Q: The target is acylphosphatase from a Vulcanimicrobiota bacterium: MRERRNVRIRGGVQGVFFRATVRRIASRYDVHGFVRNVGTDVVEIEAEGAAEVVNAFIADVLAHPPPGARIDDLRSEAVAVLRETGFCVKADLRMRAGE

The starting nanobody, numbered sequentially along its chain, is: EVQLQASGGGLVQAGGSLRLSCAASGRTSSIVQMAWFRQAPGKEREFVTAIMWRSGVTSYTDSVKGRFTISRDNAKNTVYLEMNSLKPEDTAVYYCATYWERLDPERDIIYIRRYWGQGTQVTVSS

Backbone model:
């Protein structure tokens, strides 16, 4: 079954080649979507594909972070399928201030 | 949620061996990964090795490949680190860590968080 997940990884994950590492890992899977920095301490991944393939991709990211990265937590949420093709690095997103 | 207890550290001469243990207690059914990190004085904590809990897939930092082996006992919720051919540069406090998951099935959300154990000192003398 095709699914799309929005994944946010928080920690010491910026400035350590994390996005490049994610894109490299993604090339080994039939997954589509993007990776980008959010705010100062989050990397956001959206990954779309077969459910088991998306799961394996995210597990691989957790198992093989780049040197110097520290992953403190991860949130994965199902989102609407977009039928996107390819996997790219997107421009940084500034987090909105809370109220 | 989960507590980690590392043990087995000590003083050993270069070329020697040690075996570290890390037992998980509490809500252990949700363990995703167990890992070892180390921190030498004045340095940042660095990754050493990890094992994915379900698949058994392992990873190692380059400086320990061929010398260190991670293994698991799922029944005891325990991981081990066999350290051979120890060098003075392996001297550090060794920390056990886990990725632990919580599910919100109503919203189809998965949360994974890193939990840390207390360290155990490994000292390798020349």
């Amino acid at each position: 079954m095709r699914e799309r997940r929005n994944v946010r990884i928080r920690g010491g994950v910026q400035g350590v080649f994390f996005r490049a590492t994610v894109r490299r890992i993604a090339s080994r899977y039939d997954v589509h979507g993007f990776v980008r920095n959010v705010g100062t301490d989050v990397v956001e991944i959206e990954a779309e594909g077969a459910a088991e393939v998306v799961n394996a991709f995210i597990a691989d990211v957790l198992a093989h972070p780049p040197p110097g990265a520290r992953i403190d937590d991860l949130r994965s949420e199902a989102v609407a399928v977009l039928r996107e093709t390819g996997f790219c690095v997107k421009a940084d997103l500034r987090m909105r201030a809370g109220e | 949620e989960v507590q980690l207890q590392a043990s087995g550290g000590g003083l050993v001469q270069a070329g020697g061996s040690l075996r570290l243990s890390c037992a998980a207690s509490g809500r252990t059914s949700s363990i995703v990964q167990m890992a070892w990190f180390r921190q030498a004085p004045g340095k940042e904590r660095e990754f050493v090795t990890a094992i994915m809990w379900r698949s058994g897939v392992t990873s190692y930092t380059d400086s320990v490949k061929g010398r260190f082996t991670i293994s698991r006992d799922n029944a005891k919720n325990t991981v081990y680190l066999e350290m051979n051919s120890l060098k003075p540069e392996d001297t550090a406090v060794y920390y056990c860590a886990t990725y632990w998951e919580r599910l919100d099935p109503e919203r189809d959300i998965i949360y994974i968080r890193r939990y840390w154990g207390q360290g155990t000192q490994v000292t390798v003398s020349s």

A: Every structure and outcome here is a computational prediction, unconfirmed by experiment.

Q: How does changing the binder's isoleucine 110 to glutamine and arginine 114 to lysine affect the bound state?

A: It is predicted to be destabilised. The original residues make backbone hydrogen bonds with target Ser76 and Asp72, respectively. The variant has no reliable pose to explain the loss.

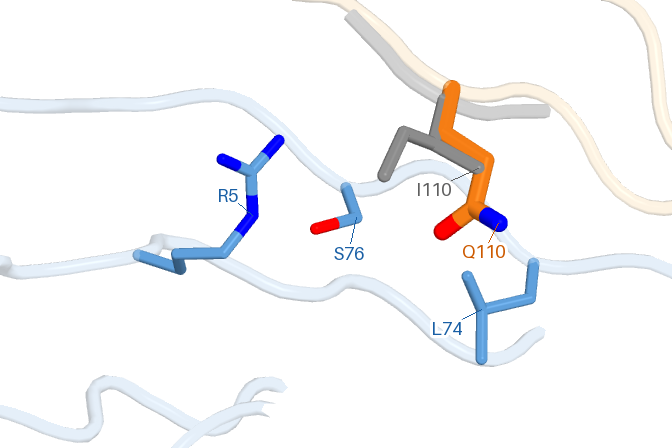
Isoleucine 110 to glutamine, with the old side chain gray, the new one orange, and target Arg5, Leu74 and Ser76 blue. Here and below, any dashes link polar atoms that lie close in one sampled model; a bond that most other predictions lack is treated as absent in the text.

Q: Would serine 30 to glycine with tyrosine 99 to phenylalanine give a stronger or weaker binder?

A: Stronger, by prediction, and this becomes the parent sequence for the next trial. Neither residue at 30 makes steady contact. Both rings at 99 rest against target Leu62 and Ile71, a greasy patch that may prefer one without a hydroxyl.

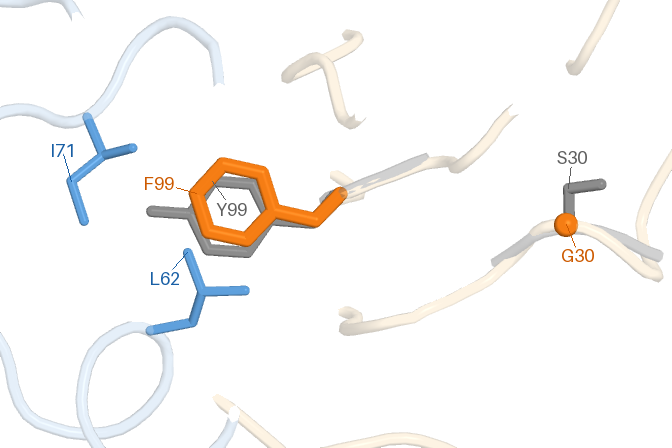
Tyrosine 99 to phenylalanine and serine 30 to glycine, with target Leu62 and Ile71.

Q: Is methionine 52 to leucine with tyrosine 111 to glutamine an improvement?

A: No, it is a large predicted step backward, with no dependable pose. The binder's Met52 lies against target Ala59 and Ala63, and its Tyr111 against target Arg75. Branched leucine may fit poorly, or the aromatic face may be missed.

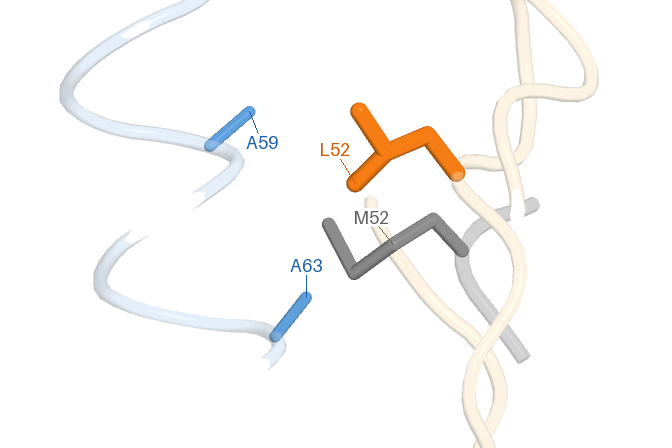
Methionine 52 to leucine, with target Ala59 and Ala63.

Q: Does phenylalanine 99 to tryptophan with isoleucine 112 to serine reduce affinity?

A: Yes, predicted affinity falls sharply, and the binder's placement is uncertain. Tryptophan may crowd target Leu62 and Ile71, while serine lacks the hydrophobic bulk that isoleucine sets against target Leu74.

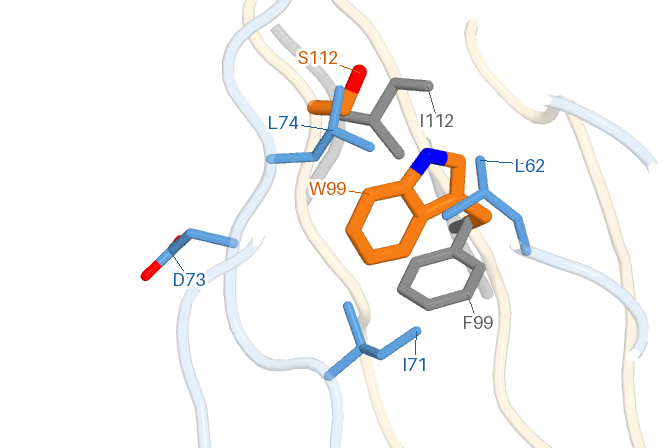
Phenylalanine 99 to tryptophan and isoleucine 112 to serine, with target Leu62, Ile71 and Leu74.

Q: What do serine 59 to glycine and isoleucine 110 to methionine do to the bound state?

A: They greatly destabilise it in the model. Glycine loses serine's hydrogen bond to the target's Ala63 backbone. Methionine keeps the backbone pairing with target Ser76, but binder Asp108 loses its backbone bond to target Arg5. New contacts with target His64 and Pro65 apparently cannot compensate.

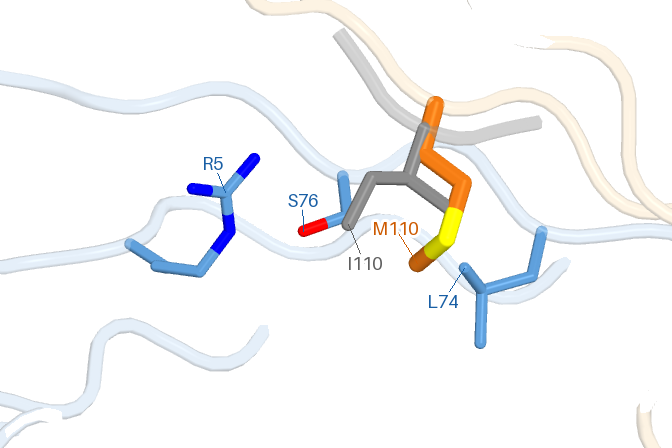
Isoleucine 110 to methionine, with target Arg5, Leu74 and Ser76.

Q: Would phenylalanine 99 to tryptophan with aspartate 108 to isoleucine strengthen or weaken binding?

A: Much weaker binding is predicted, without a trustworthy pose. Binder Asp108 pairs with the target's Ala78 backbone and forms a salt bridge with target Arg5. Isoleucine cannot make that bridge, and tryptophan may again be too large.

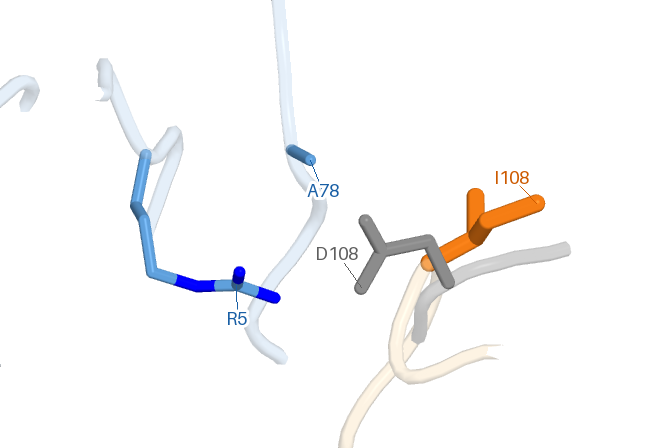
Aspartate 108 to isoleucine, with target Arg5 and Ala78.

Q: Does phenylalanine 99 to leucine with glutamate 106 to alanine improve on the parent sequence?

A: Yes, the predicted improvement is large, and both changes are kept. Leucine only grazes target Leu62 and Ile71, and position 106 has no steady contact either way. However, binder Phe37 now meets target Arg70, and binder Arg114 settles against target Asp72. Removing the ring may let other residues seat better, though the lost charge could also matter.

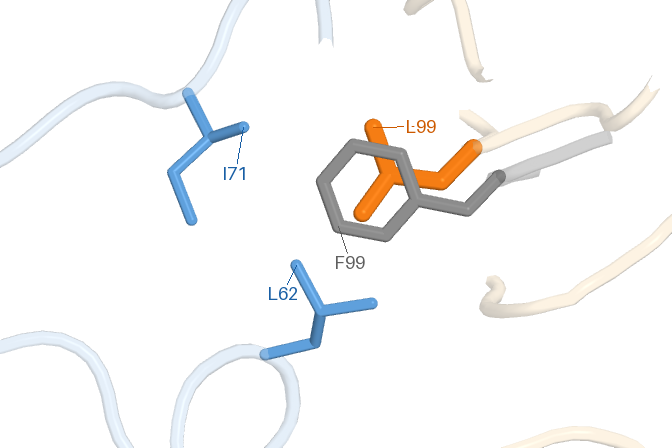
Phenylalanine 99 to leucine, with target Leu62 and Ile71.

Q: Does leucine 99 to methionine with arginine 113 to glycine lower affinity?

A: Yes, computed affinity drops steeply, and no clear pose emerges. Binder Leu99 makes only light contact, and binder Arg113 just brushes target Asp72 and Asp73, so contacts explain little. Glycine might loosen the binder strand that pairs with the target.

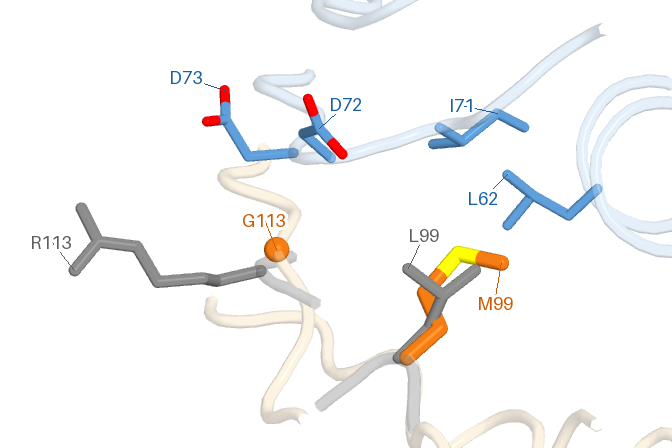
Leucine 99 to methionine and arginine 113 to glycine, overlaid on the parent sequence's pose, with target Leu62, Ile71, Asp72 and Asp73.

Q: How does the bound state respond to isoleucine 110 to asparagine with arginine 113 to glycine?

A: It is predicted to be strongly destabilised, with the pose unresolved. Asparagine and glycine both form strands poorly, which could undermine backbone pairing around target Ser76.

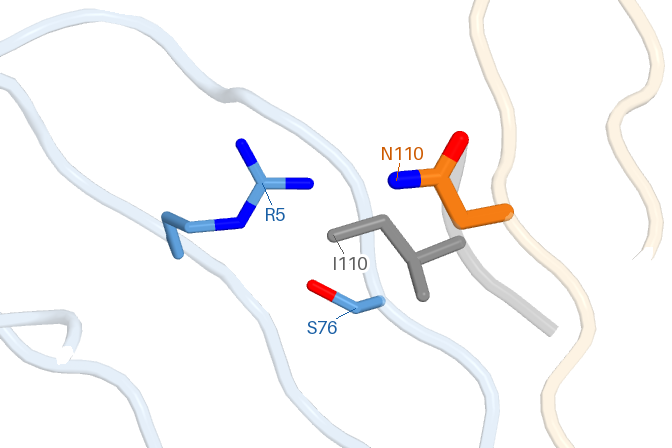
Isoleucine 110 to asparagine, with target Arg5 and Ser76.

Q: Is the binder stronger or weaker with serine 59 to glutamine and leucine 99 to phenylalanine?

A: Far weaker, as modelled. Glutamine trades the hydrogen bond to target Ala63 for contact with target His64. The ring again presses on target Leu62 and Ile71, while packing against target Arg70 and Asp72 disappears, supporting the idea that bulk at 99 hinders contacts elsewhere.

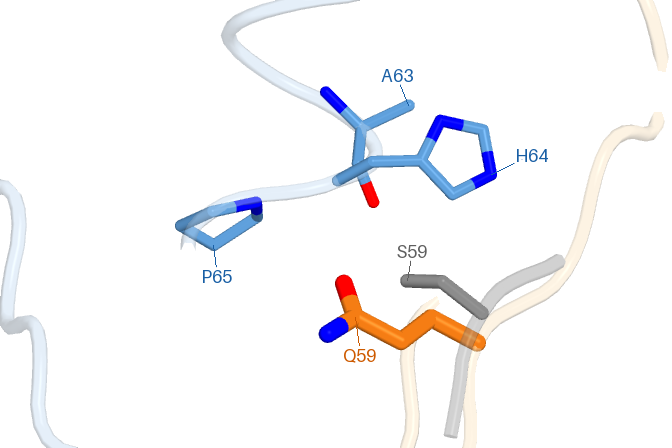
Serine 59 to glutamine, with target Ala63, His64 and Pro65.

Q: Is aspartate 108 to asparagine with isoleucine 109 to threonine an improvement?

A: No, it is a predicted step backward. Asparagine keeps the backbone bonds but replaces the salt bridge to target Arg5 with a hydrogen bond. Threonine touches target Glu77, whereas isoleucine leans on target Arg75. This trial cannot separate the two effects.

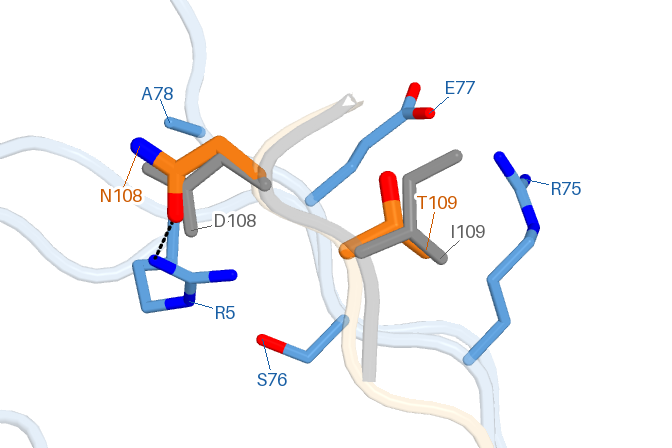
Aspartate 108 to asparagine and isoleucine 109 to threonine, with target Arg5, Arg75, Glu77 and Ala78.

Q: Does aspartate 108 to asparagine with arginine 113 to lysine reduce affinity?

A: No, predicted affinity increases, making this the parent sequence. Asparagine again hydrogen bonds to target Arg5, so the salt bridge seems dispensable, and threonine may account for the previous loss. Lysine, like arginine, hardly reaches target Asp72 and Asp73, leaving the gain unexplained.

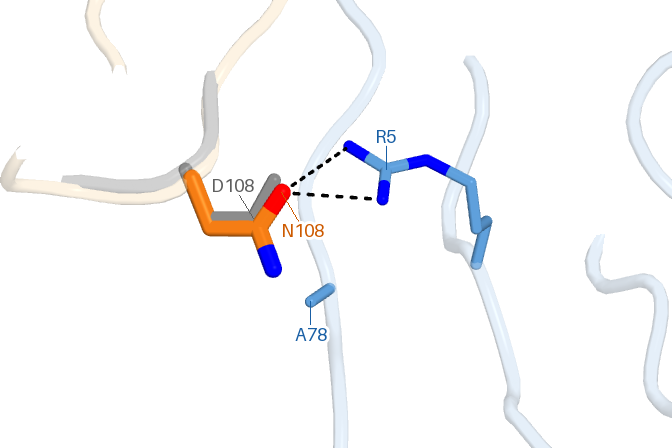
Aspartate 108 to asparagine, with target Arg5 and Ala78.

Q: How would you characterise the bound state after serine 59 to threonine and arginine 107 to glutamine?

A: Greatly destabilised, by prediction. Threonine retains the hydrogen bond to target Ala63, and glutamine removes a positive charge near target Arg75, which ought to ease repulsion. The contacts do not account for this result.

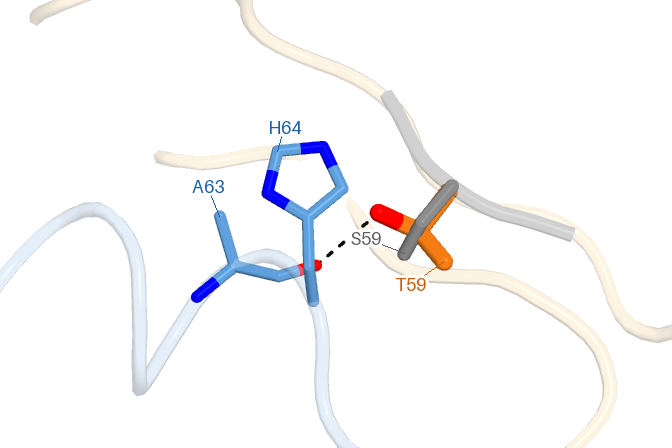
Serine 59 to threonine, with target Ala63 and His64.

Q: Would leucine 99 to isoleucine with isoleucine 110 to threonine make a stronger or weaker binder?

A: A much weaker one is expected, lacking a convincing pose. Branching nearer the backbone may fit badly beside target Leu62 and Ile71, or the position facing target Ser76 may need isoleucine's particular shape and greasiness.

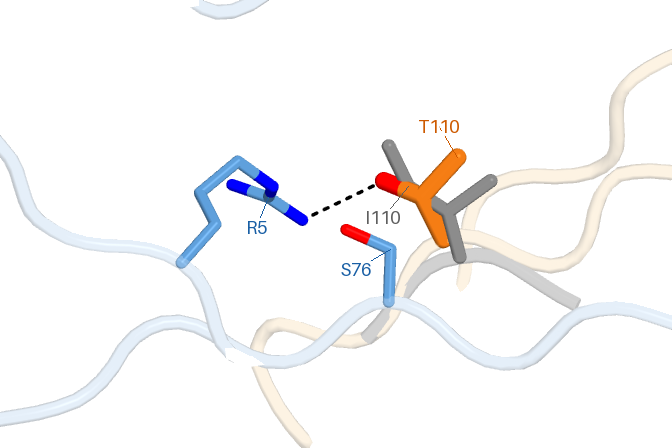
Isoleucine 110 to threonine, with target Arg5 and Ser76.

Q: Does valine 32 to tyrosine with tyrosine 111 to phenylalanine beat the parent sequence?

A: No, it is predicted to bind less well. Tyrosine at 32 makes fuller contact with target Leu62 than valine does, and phenylalanine keeps a ring against target Arg75, so the cause is not evident.

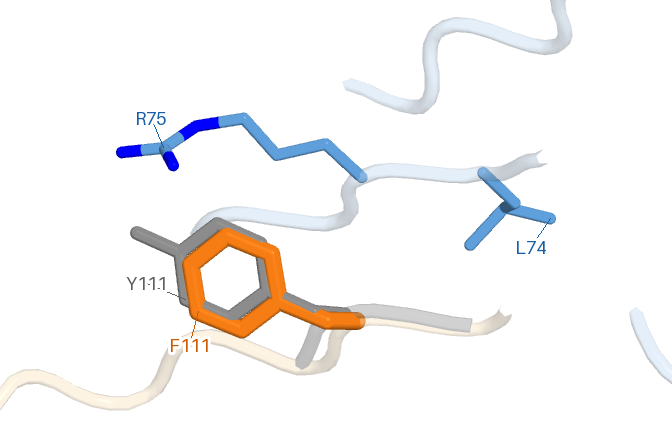
Tyrosine 111 to phenylalanine, with target Leu74 and Arg75.

Q: Does methionine 52 to arginine with serine 59 to glutamine cost affinity?

A: Yes, modelled affinity falls heavily, and the pose is uncertain. Arginine would put a charge where methionine covers the target's nonpolar Leu62 and Ala63, and glutamine probably forfeits serine's hydrogen bond again.

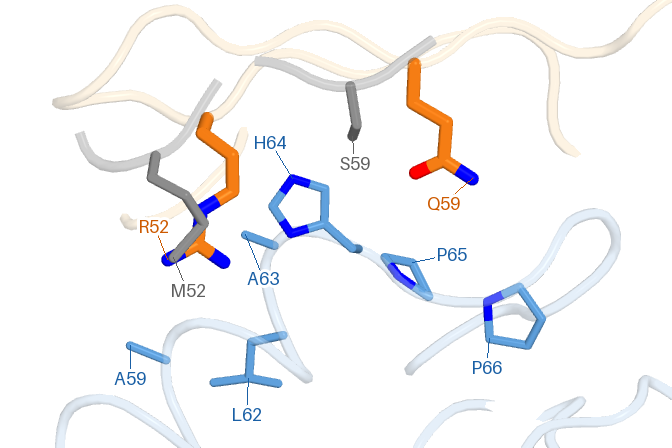
Methionine 52 to arginine and serine 59 to glutamine, with target Leu62, Ala63 and His64.

Q: Would valine 32 to phenylalanine with serine 59 to proline bind more strongly or weakly?

A: Far more weakly, by prediction. Phenylalanine gains packing against target Ala59 and Leu62, but proline cannot donate the hydrogen bond to target Ala63. Binder Gln33 also loses its bond to the target's Leu62 backbone, and binder Phe37 leaves target Arg70.

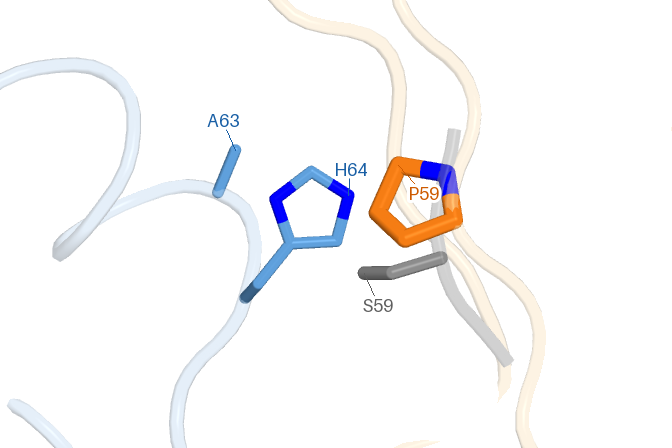
Serine 59 to proline, with target Ala63 and His64.

Q: Which design is best overall?

A: It carries serine 30 to glycine, tyrosine 99 to leucine, glutamate 106 to alanine, aspartate 108 to asparagine and arginine 113 to lysine. With a confidently modelled interface, it is predicted to bind far better than the start: EVQLQASGGGLVQAGGSLRLSCAASGRTSGIVQMAWFRQAPGKEREFVTAIMWRSGVTSYTDSVKGRFTISRDNAKNTVYLEMNSLKPEDTAVYYCATLWERLDPARNIIYIKRYWGQGTQVTVSS

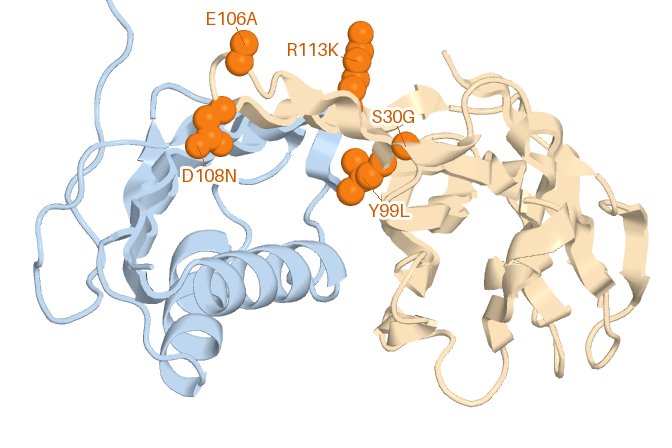
The final complex, with the target pale blue, the binder pale orange and the changed side chains as orange spheres.

Q: What does this target want from a binder?

A: The predictions favor a CDR3 strand whose residues 108, 110, 112 and 114 pair backbone to backbone with target Ala78, Ser76, Leu74 and Asp72. Along it, they favor a hydrogen-bonding side chain at 108 for target Arg5, isoleucines at 109, 110 and 112, and tyrosine at 111 against target Arg75. Around target Leu62 and Ala63, they favor the binder's flexible, nonpolar Met52, its small hydrogen bond donor Ser59, and leucine over a ring at 99.

They disfavor glycine or polar substitutes for isoleucine in that strand, tryptophan at 99, and every replacement tried at 52 and 59. Because all changes come in pairs, each preference remains an inference.